# Substitutions in a minibinder against a CBS domain-containing protein

The target, a CBS domain-containing protein from Alphaproteobacteria (possibly just one domain of it): MSRALITVGPETPLTSVADLFRRHGFTSLPVVQSGDRHLGVIFQIHLIRRGRDDAVRLNRGFGAAMARLLDPGRGAPVRAADIMIATTPRAVQSAPVGDLLPMLSEGDGDAVPVLGKDKIVGIVTRTDMIAALAWLSLTRPEPQAES

The starting 74-residue minibinder: DGEILIVRRGDRSVIVRLYPLEEPNKDGNEWALEIEINEVDKKTGEPDEEVFDEDFKTERQARALFERAARILQ

The two are predicted to dock like this:
Amino acid sequence: MSRALITVGPETPLTSVADLFRRHGFTSLPVVQSGDRHLGVIFQIHLIRRGRDDAVRLNRGFGAAMARLLDPGRGAPVRAADIMIATTPRAVQSAPVGDLLPMLSEGDGDAVPVLGKDKIVGIVTRTDMIAALAWLSLTRPEPQAES
Amino acid sequence: DGEILIVRRGDRSVIVRLYPLEEPNKDGNEWALEIEINEVDKKTGEPDEEVFDEDFKTERQARALFERAARILQ
């Protein structure tokens, strides 16, 4: 489970969120309130799909559609809270890896936030879960063994 | 451009592949991360394989997850 964690607040402008995705190797960002209380997750794939859909609908290039999505230029700015997924399944720190992968079937994203006492402590990606299952497969004893 | 990690234990192996896609996919992703889990079926002696893949917009994103997978497997 990963311990390195960058988060954003609910009022963080979406342009700042996009910059974090671009500057780092992140594909998702937890949204937290003061005291690290977990509110939701922003998934880059959801932003990409929305920009793609807007490009088709508006007959624009993807780059132009994405720029408009991130900064529409009128009204209130788009913020992290406006696009986050608040209903993503959540895991506790002690959850077995075998329980985590089905959670992705229930949610809309490619990662599961990990909580300790309602506080975000990490995020586990689909890749992490599969690698952990693969490691367990490599290291488990043969089924015929008896104690 | 790409990278491969192979971890073997007896008849079992895990292969993690990082590679660019030849063309962007429907979501505009340009990089792939693939995890292949192999073992030999003890009854038949034939290979048994499962493949999981995920596509990413940038090399940096895919490589970050390749490195996370590598840390877990080593």

The site centred on the target's helix running from Arg126 to Thr139, whose exposed side was largely hydrophobic. Beside it lay a more polar patch formed by the target's His24 to Thr27 and Gln44. The binder covered these with a sheet and a helix. All structures and changes in binding described here came from prediction, not experiment. Each step altered the template, meaning the best design up to that point.

## The binder's sheet and helix

Step 1 combined F56Y and R68E. The binder's Phe56 rested on target Thr27, while its Arg68 formed a salt bridge with target Asp128 and a hydrogen bond to the backbone of target Ile123. Computed binding fell sharply, leaving no reliable pose. Placing a negative charge beside Asp128 was a plausible cause, though the new tyrosine may have contributed.

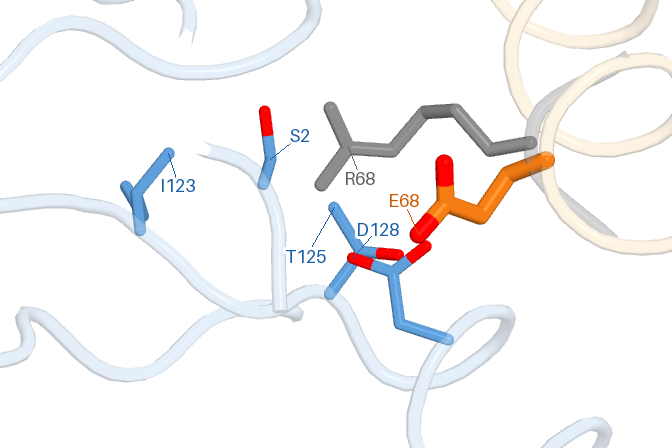
R68E overlaid on the template's pose near target Ile123 and Asp128, with the old side chain gray, the new one orange and target residues blue. Throughout, dashed lines are the polar contacts of just the one model drawn; the text counts only contacts that most of the models share.

Step 2 paired L33Y with F56Y, at binder residues that lay against target Thr127 and Thr27 respectively. The modelled interaction became much weaker, and the binder could not be placed with confidence. Both substitutions added bulk and a hydroxyl, which these contacts may have had no room for.

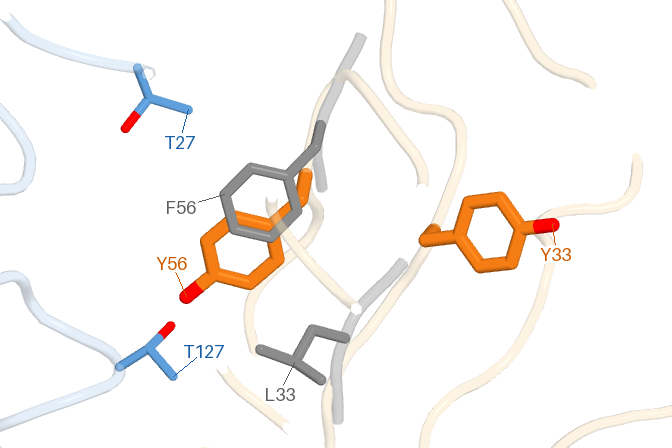
L33Y and F56Y overlaid on the template's pose, with target Thr27 and Thr127.

Step 3 introduced Q61Y and A69V. The binder's Gln61 sat against target Gly25 and Thr27 and hydrogen-bonded to target Gln44 and the Phe26 backbone. Its Ala69 only grazed target Thr127 and Ala131. Computed binding went down, and the pose became uncertain. Tyrosine probably could not reproduce the amide's hydrogen bonds, although crowding by valine was also possible.

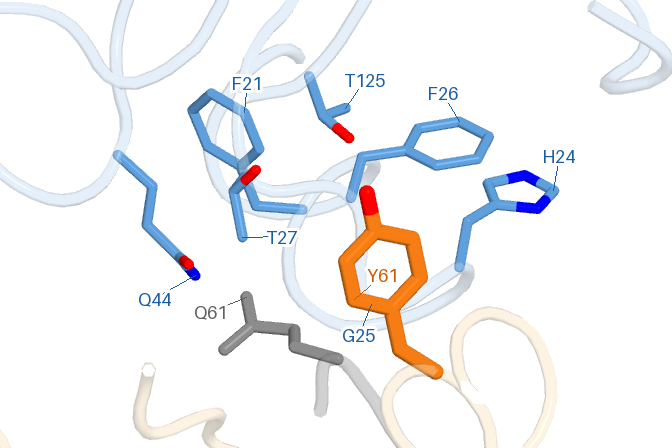
Q61Y beside target Gly25, Phe26, Thr27 and Gln44.

Step 4 made F52L alone, where the binder's phenylalanine leaned on target Ile130. The modelled interaction weakened greatly, with no dependable pose. Leucine kept the position hydrophobic, so the ring's reach or flat shape seemed to matter.

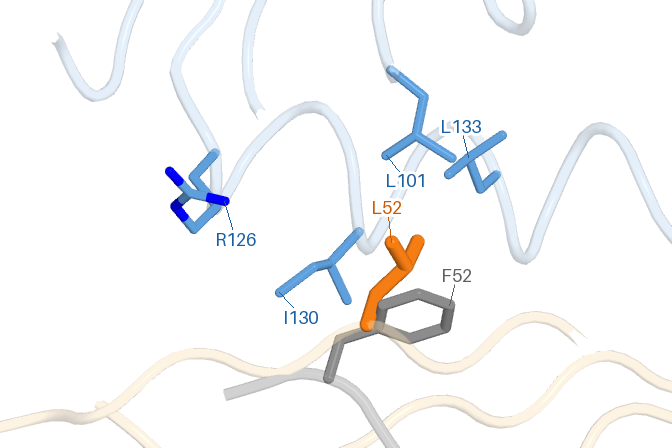
F52L near target Arg126, Ile130 and Leu133.

In step 5 the substitutions were I35V and A64L. The binder's Ile35 covered target Ile130 and Ala131, and its Ala64 faced target Gly25. Computed binding dropped steeply, and no convincing complex emerged. Valine may have left a gap, or leucine may have been too large so near the target's backbone.

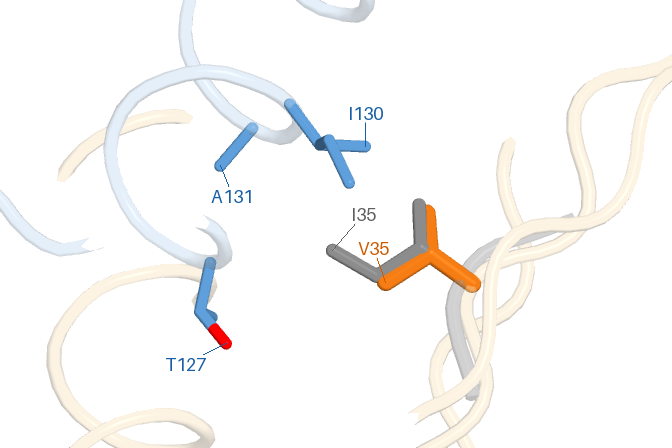
I35V overlaid on the template's pose, with target Thr127, Ile130 and Ala131.

## Contacts along the target helix

Step 6 brought together R60G and L73R. The binder's Arg60 lay along target His24 and Gly25 and hydrogen-bonded to the backbone of target Arg22. Its Leu73 nestled against target Ala134 and Trp135. The modelled interaction was far weaker and the binder's position unresolved. Either losing the arginine's contacts or putting a charge on a nonpolar patch could have been responsible.

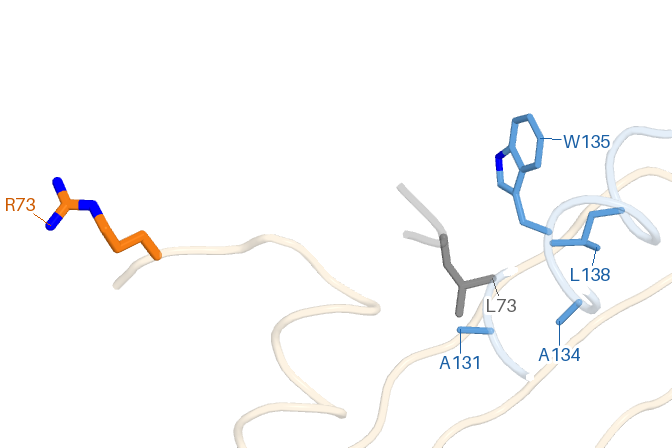
L73R overlaid on the template's pose, near target Ala134 and Trp135.

Step 7 repeated F52L, over target Ile130, and added E54Q. The binder's Glu54 touched target Arg126 and hydrogen-bonded to target Thr127, but also sat near the like charge of target Asp110. Computed binding went far down, without a trustworthy pose. Any relief from removing that repulsion did not make up for F52L, which had been damaging alone.

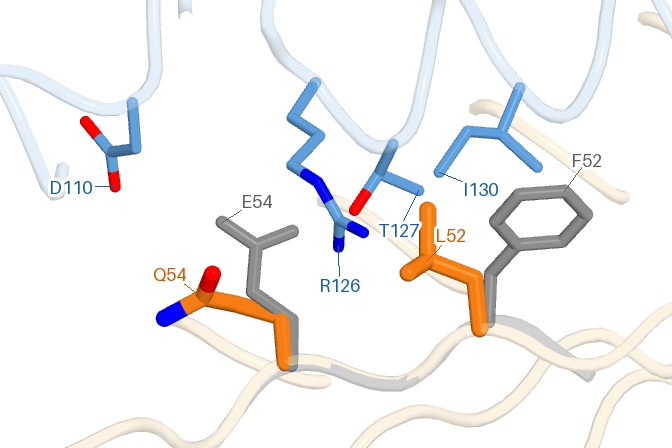
F52L and E54Q overlaid on the template's pose, with target Asp110, Arg126, Thr127 and Ile130.

Step 8 tried F52Y and E54V at the same binder positions, facing target Ile130, Arg126 and Thr127. Again the modelled interaction was much weaker, with the pose in doubt. The ring survived, but its new hydroxyl may have fitted poorly, and valine had no side-chain group to hydrogen-bond with Thr127.

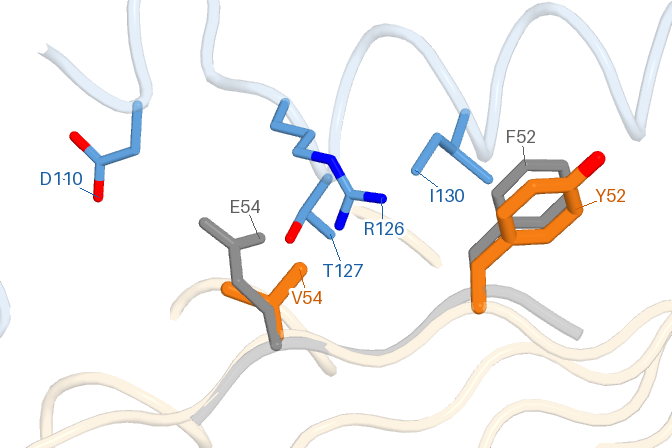
F52Y and E54V overlaid on the template's pose, with target Asp110, Arg126, Thr127 and Ile130.

Step 9 was L73V by itself, at the binder's contact with target Ala134 and Trp135. A large fall in computed binding followed, and no placement was credible. Valine is shorter than leucine and less suited to a helix, so it may have lost both reach and local structure.

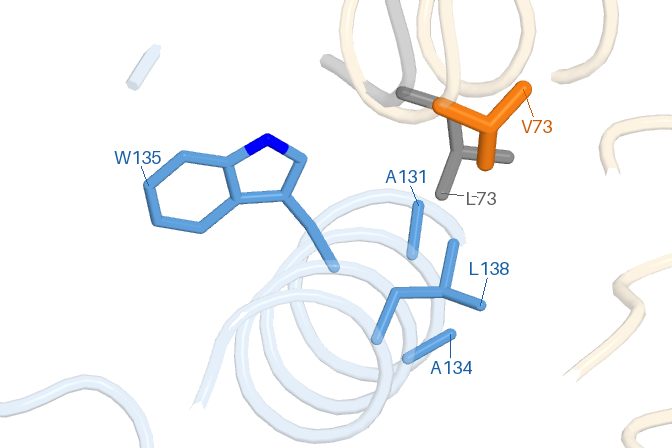
L73V overlaid on the template's pose, near target Ala134, Trp135 and Leu138.

Step 10 combined V14Y and R68P. The binder's Val14 met target Ala134 and Leu138, and its Arg68 held target Asp128 and the Ile123 backbone. The modelled interaction weakened drastically and yielded no clear pose. Proline removed the positive charge and probably disrupted the binder's helix, while tyrosine may have overfilled valine's space.

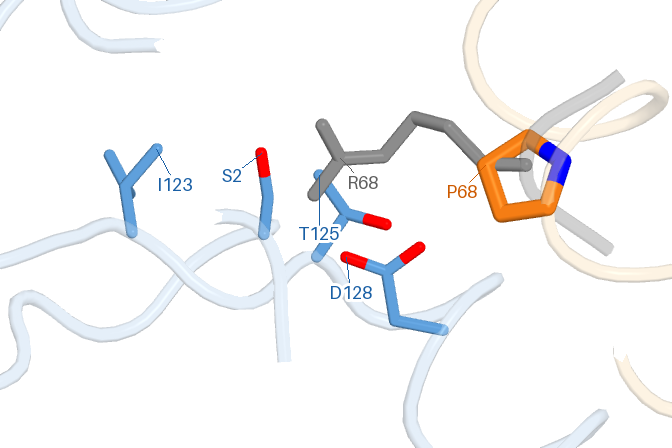
R68P overlaid on the template's pose, with target Ile123, Thr125 and Asp128.

Step 11 joined Q61N to L73W, altering the binder's hydrogen bonds to target Phe26 and Gln44 and its contact with target Ala134 and Trp135. Computed binding was much lower, and the docking was unreliable. Asparagine may have been too short to reach its partners, or tryptophan too large for leucine's place.

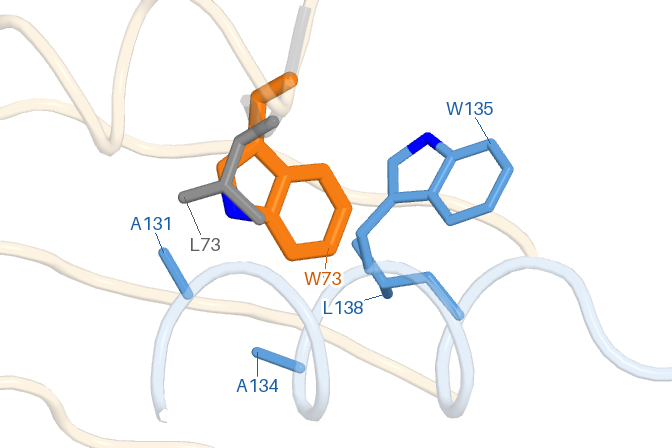
L73W overlaid on the template's pose, near target Ala131, Ala134 and Trp135.

## The rim and the middle of the binder's helix

Step 12 made S13V, at a binder strand residue that only brushed target Leu138. The modelled interaction got much weaker, with no well-defined pose. So faint a contact did not explain the loss.

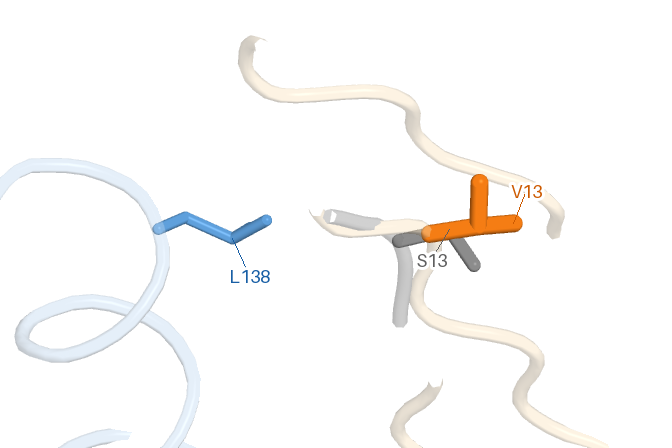
S13V overlaid on the template's pose, beside target Leu138.

Step 13 made K57P in the loop before the binder's helix, where the lysine touched target Ile48. Computed binding went up, and this design became the template. Proline kept the contact with Ile48. It may have helped by stiffening the loop, or by removing a positive charge near the target's Arg49 and Arg52.

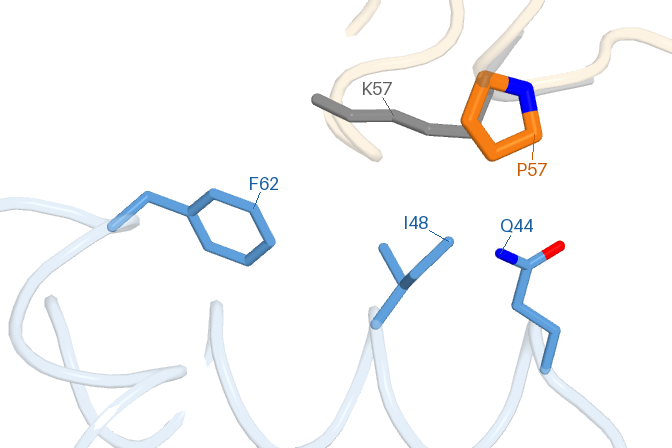
K57P near target Gln44, Ile48 and Phe62.

Step 14 added E50D and L65G to that template. The binder's Glu50 had no consistent contact with the target, while its Leu65 pressed on target Thr125 and Thr127. The modelled interaction became much stronger, and both substitutions were carried forward. Asp50 likewise had no lasting partner, Gly65 only skimmed Thr127, and the binder's Arg60 gained a contact with target Arg23. Glycine usually destabilizes a helix, but removing a bulky group from the polar threonines may have let this one settle better. Neither substitution was tested alone, so the credit could not be assigned.

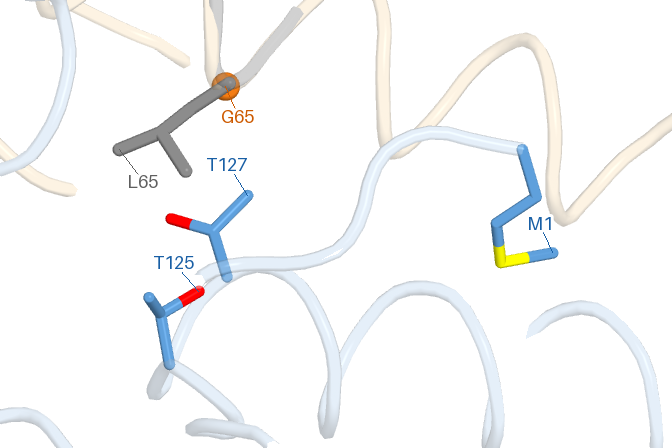
L65G beside target Thr125 and Thr127.

## Charged and hydrophobic contacts across the site

Step 15 combined R9Y and D27K. In the new template, the binder's Arg9 lay on target Leu138 and its Asp27 on target Ile45. Computed binding declined steeply. Tyr9 touched target Leu138 and Thr139, but Lys27 found no stable partner, and the binder's Phe56 lost its contact with target Thr27. Lysine may have been repelled by target Arg49 and Arg52, which had formed salt bridges with Asp27 in the starting design, though the tyrosine could not be excluded as a cause.

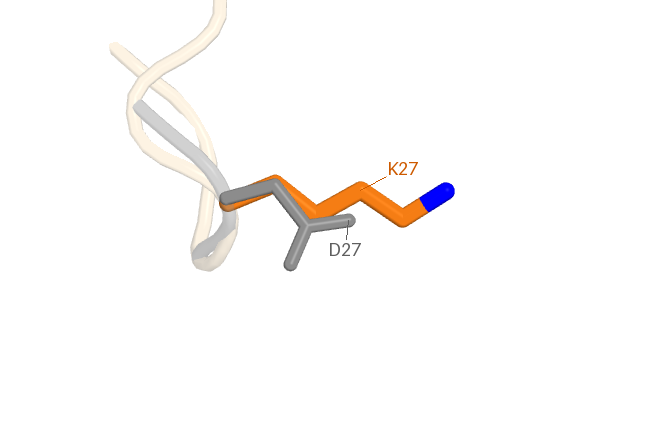
D27K with the old binder overlaid on the new pose and no target residue close enough to draw.

Step 16 was R68M alone, at the binder's salt bridge to target Asp128. The modelled interaction weakened severely, and no pose could be trusted. Methionine is long and flexible but uncharged, which pointed to arginine's charged tip as the important feature. That also fitted the losses in the designs carrying glutamate or proline here.

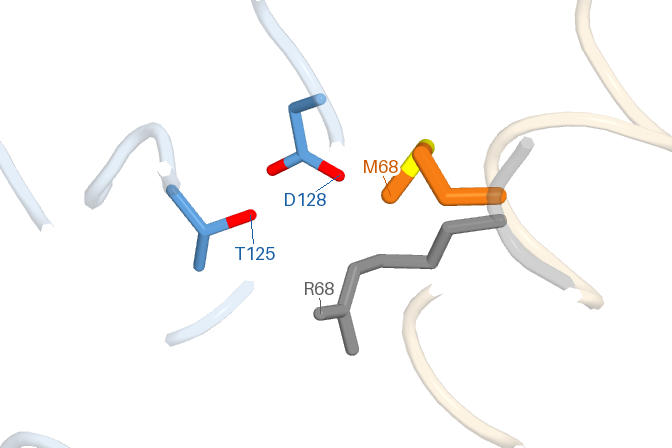
R68M overlaid on the template's pose, with target Thr125 and Asp128.

Step 17 paired V14S with G65Q. The binder's Val14 rested on target Ala134 and Leu138, and its Gly65 made slight contact with target Thr127. Computed binding went down a long way, and the arrangement of the complex was uncertain. Serine gave up nonpolar surface, while glutamine restored bulk near the threonine, and either could have accounted for the drop.

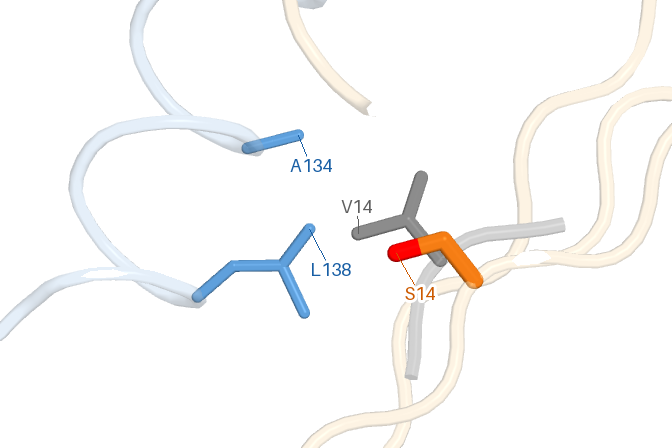
V14S overlaid on the template's pose, with target Ala134 and Leu138.

## What the target wants from a binder

The best design came from step 14 and carried E50D, K57P and L65G. Its modelled interaction was much stronger than that of the starting design, and its interface was predicted with confidence.

Its sequence: DGEILIVRRGDRSVIVRLYPLEEPNKDGNEWALEIEINEVDKKTGEPDEDVFDEDFPTERQARAGFERAARILQ

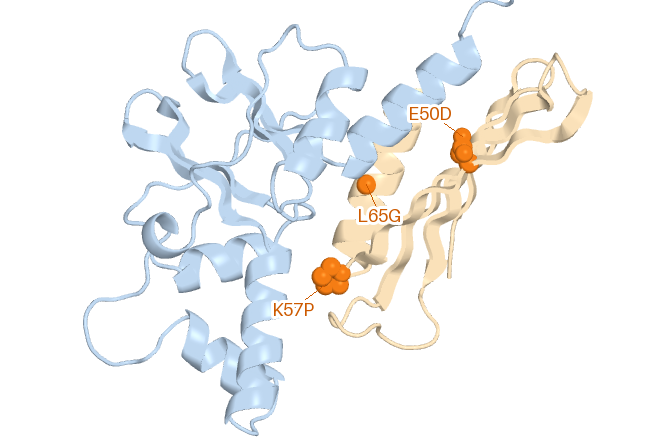
The final complex, with the target pale blue, the binder pale orange and the side chains that differ from the start as orange spheres.

The predictions favored closely fitted hydrophobic side chains along the target's Ile130, Ala131, Ala134, Trp135 and Leu138. The evidence was clearest for the binder's Phe52 and Leu73, where even conservative single substitutions sharply lowered computed binding. Its Val14, Leu33 and Ile35 also lined the target helix, but were changed only in pairs.

Among the polar contacts, the predictions most clearly favored arginine at binder position 68, opposite target Asp128. The best model also kept the binder's Gln61 hydrogen-bonded to target Phe26 and Gln44, and its Glu54 to target Thr127. Proline was favored at binder position 57, as was glycine at 65 in company with Asp50.

The changes to avoid, on these predictions, were shrinking binder residues 52 or 73, removing the charge at 68, and putting valine at 13. More tentatively, the models also argued against bulk at binder positions 64 and 65, and against a positive charge at 27, facing the target's arginines.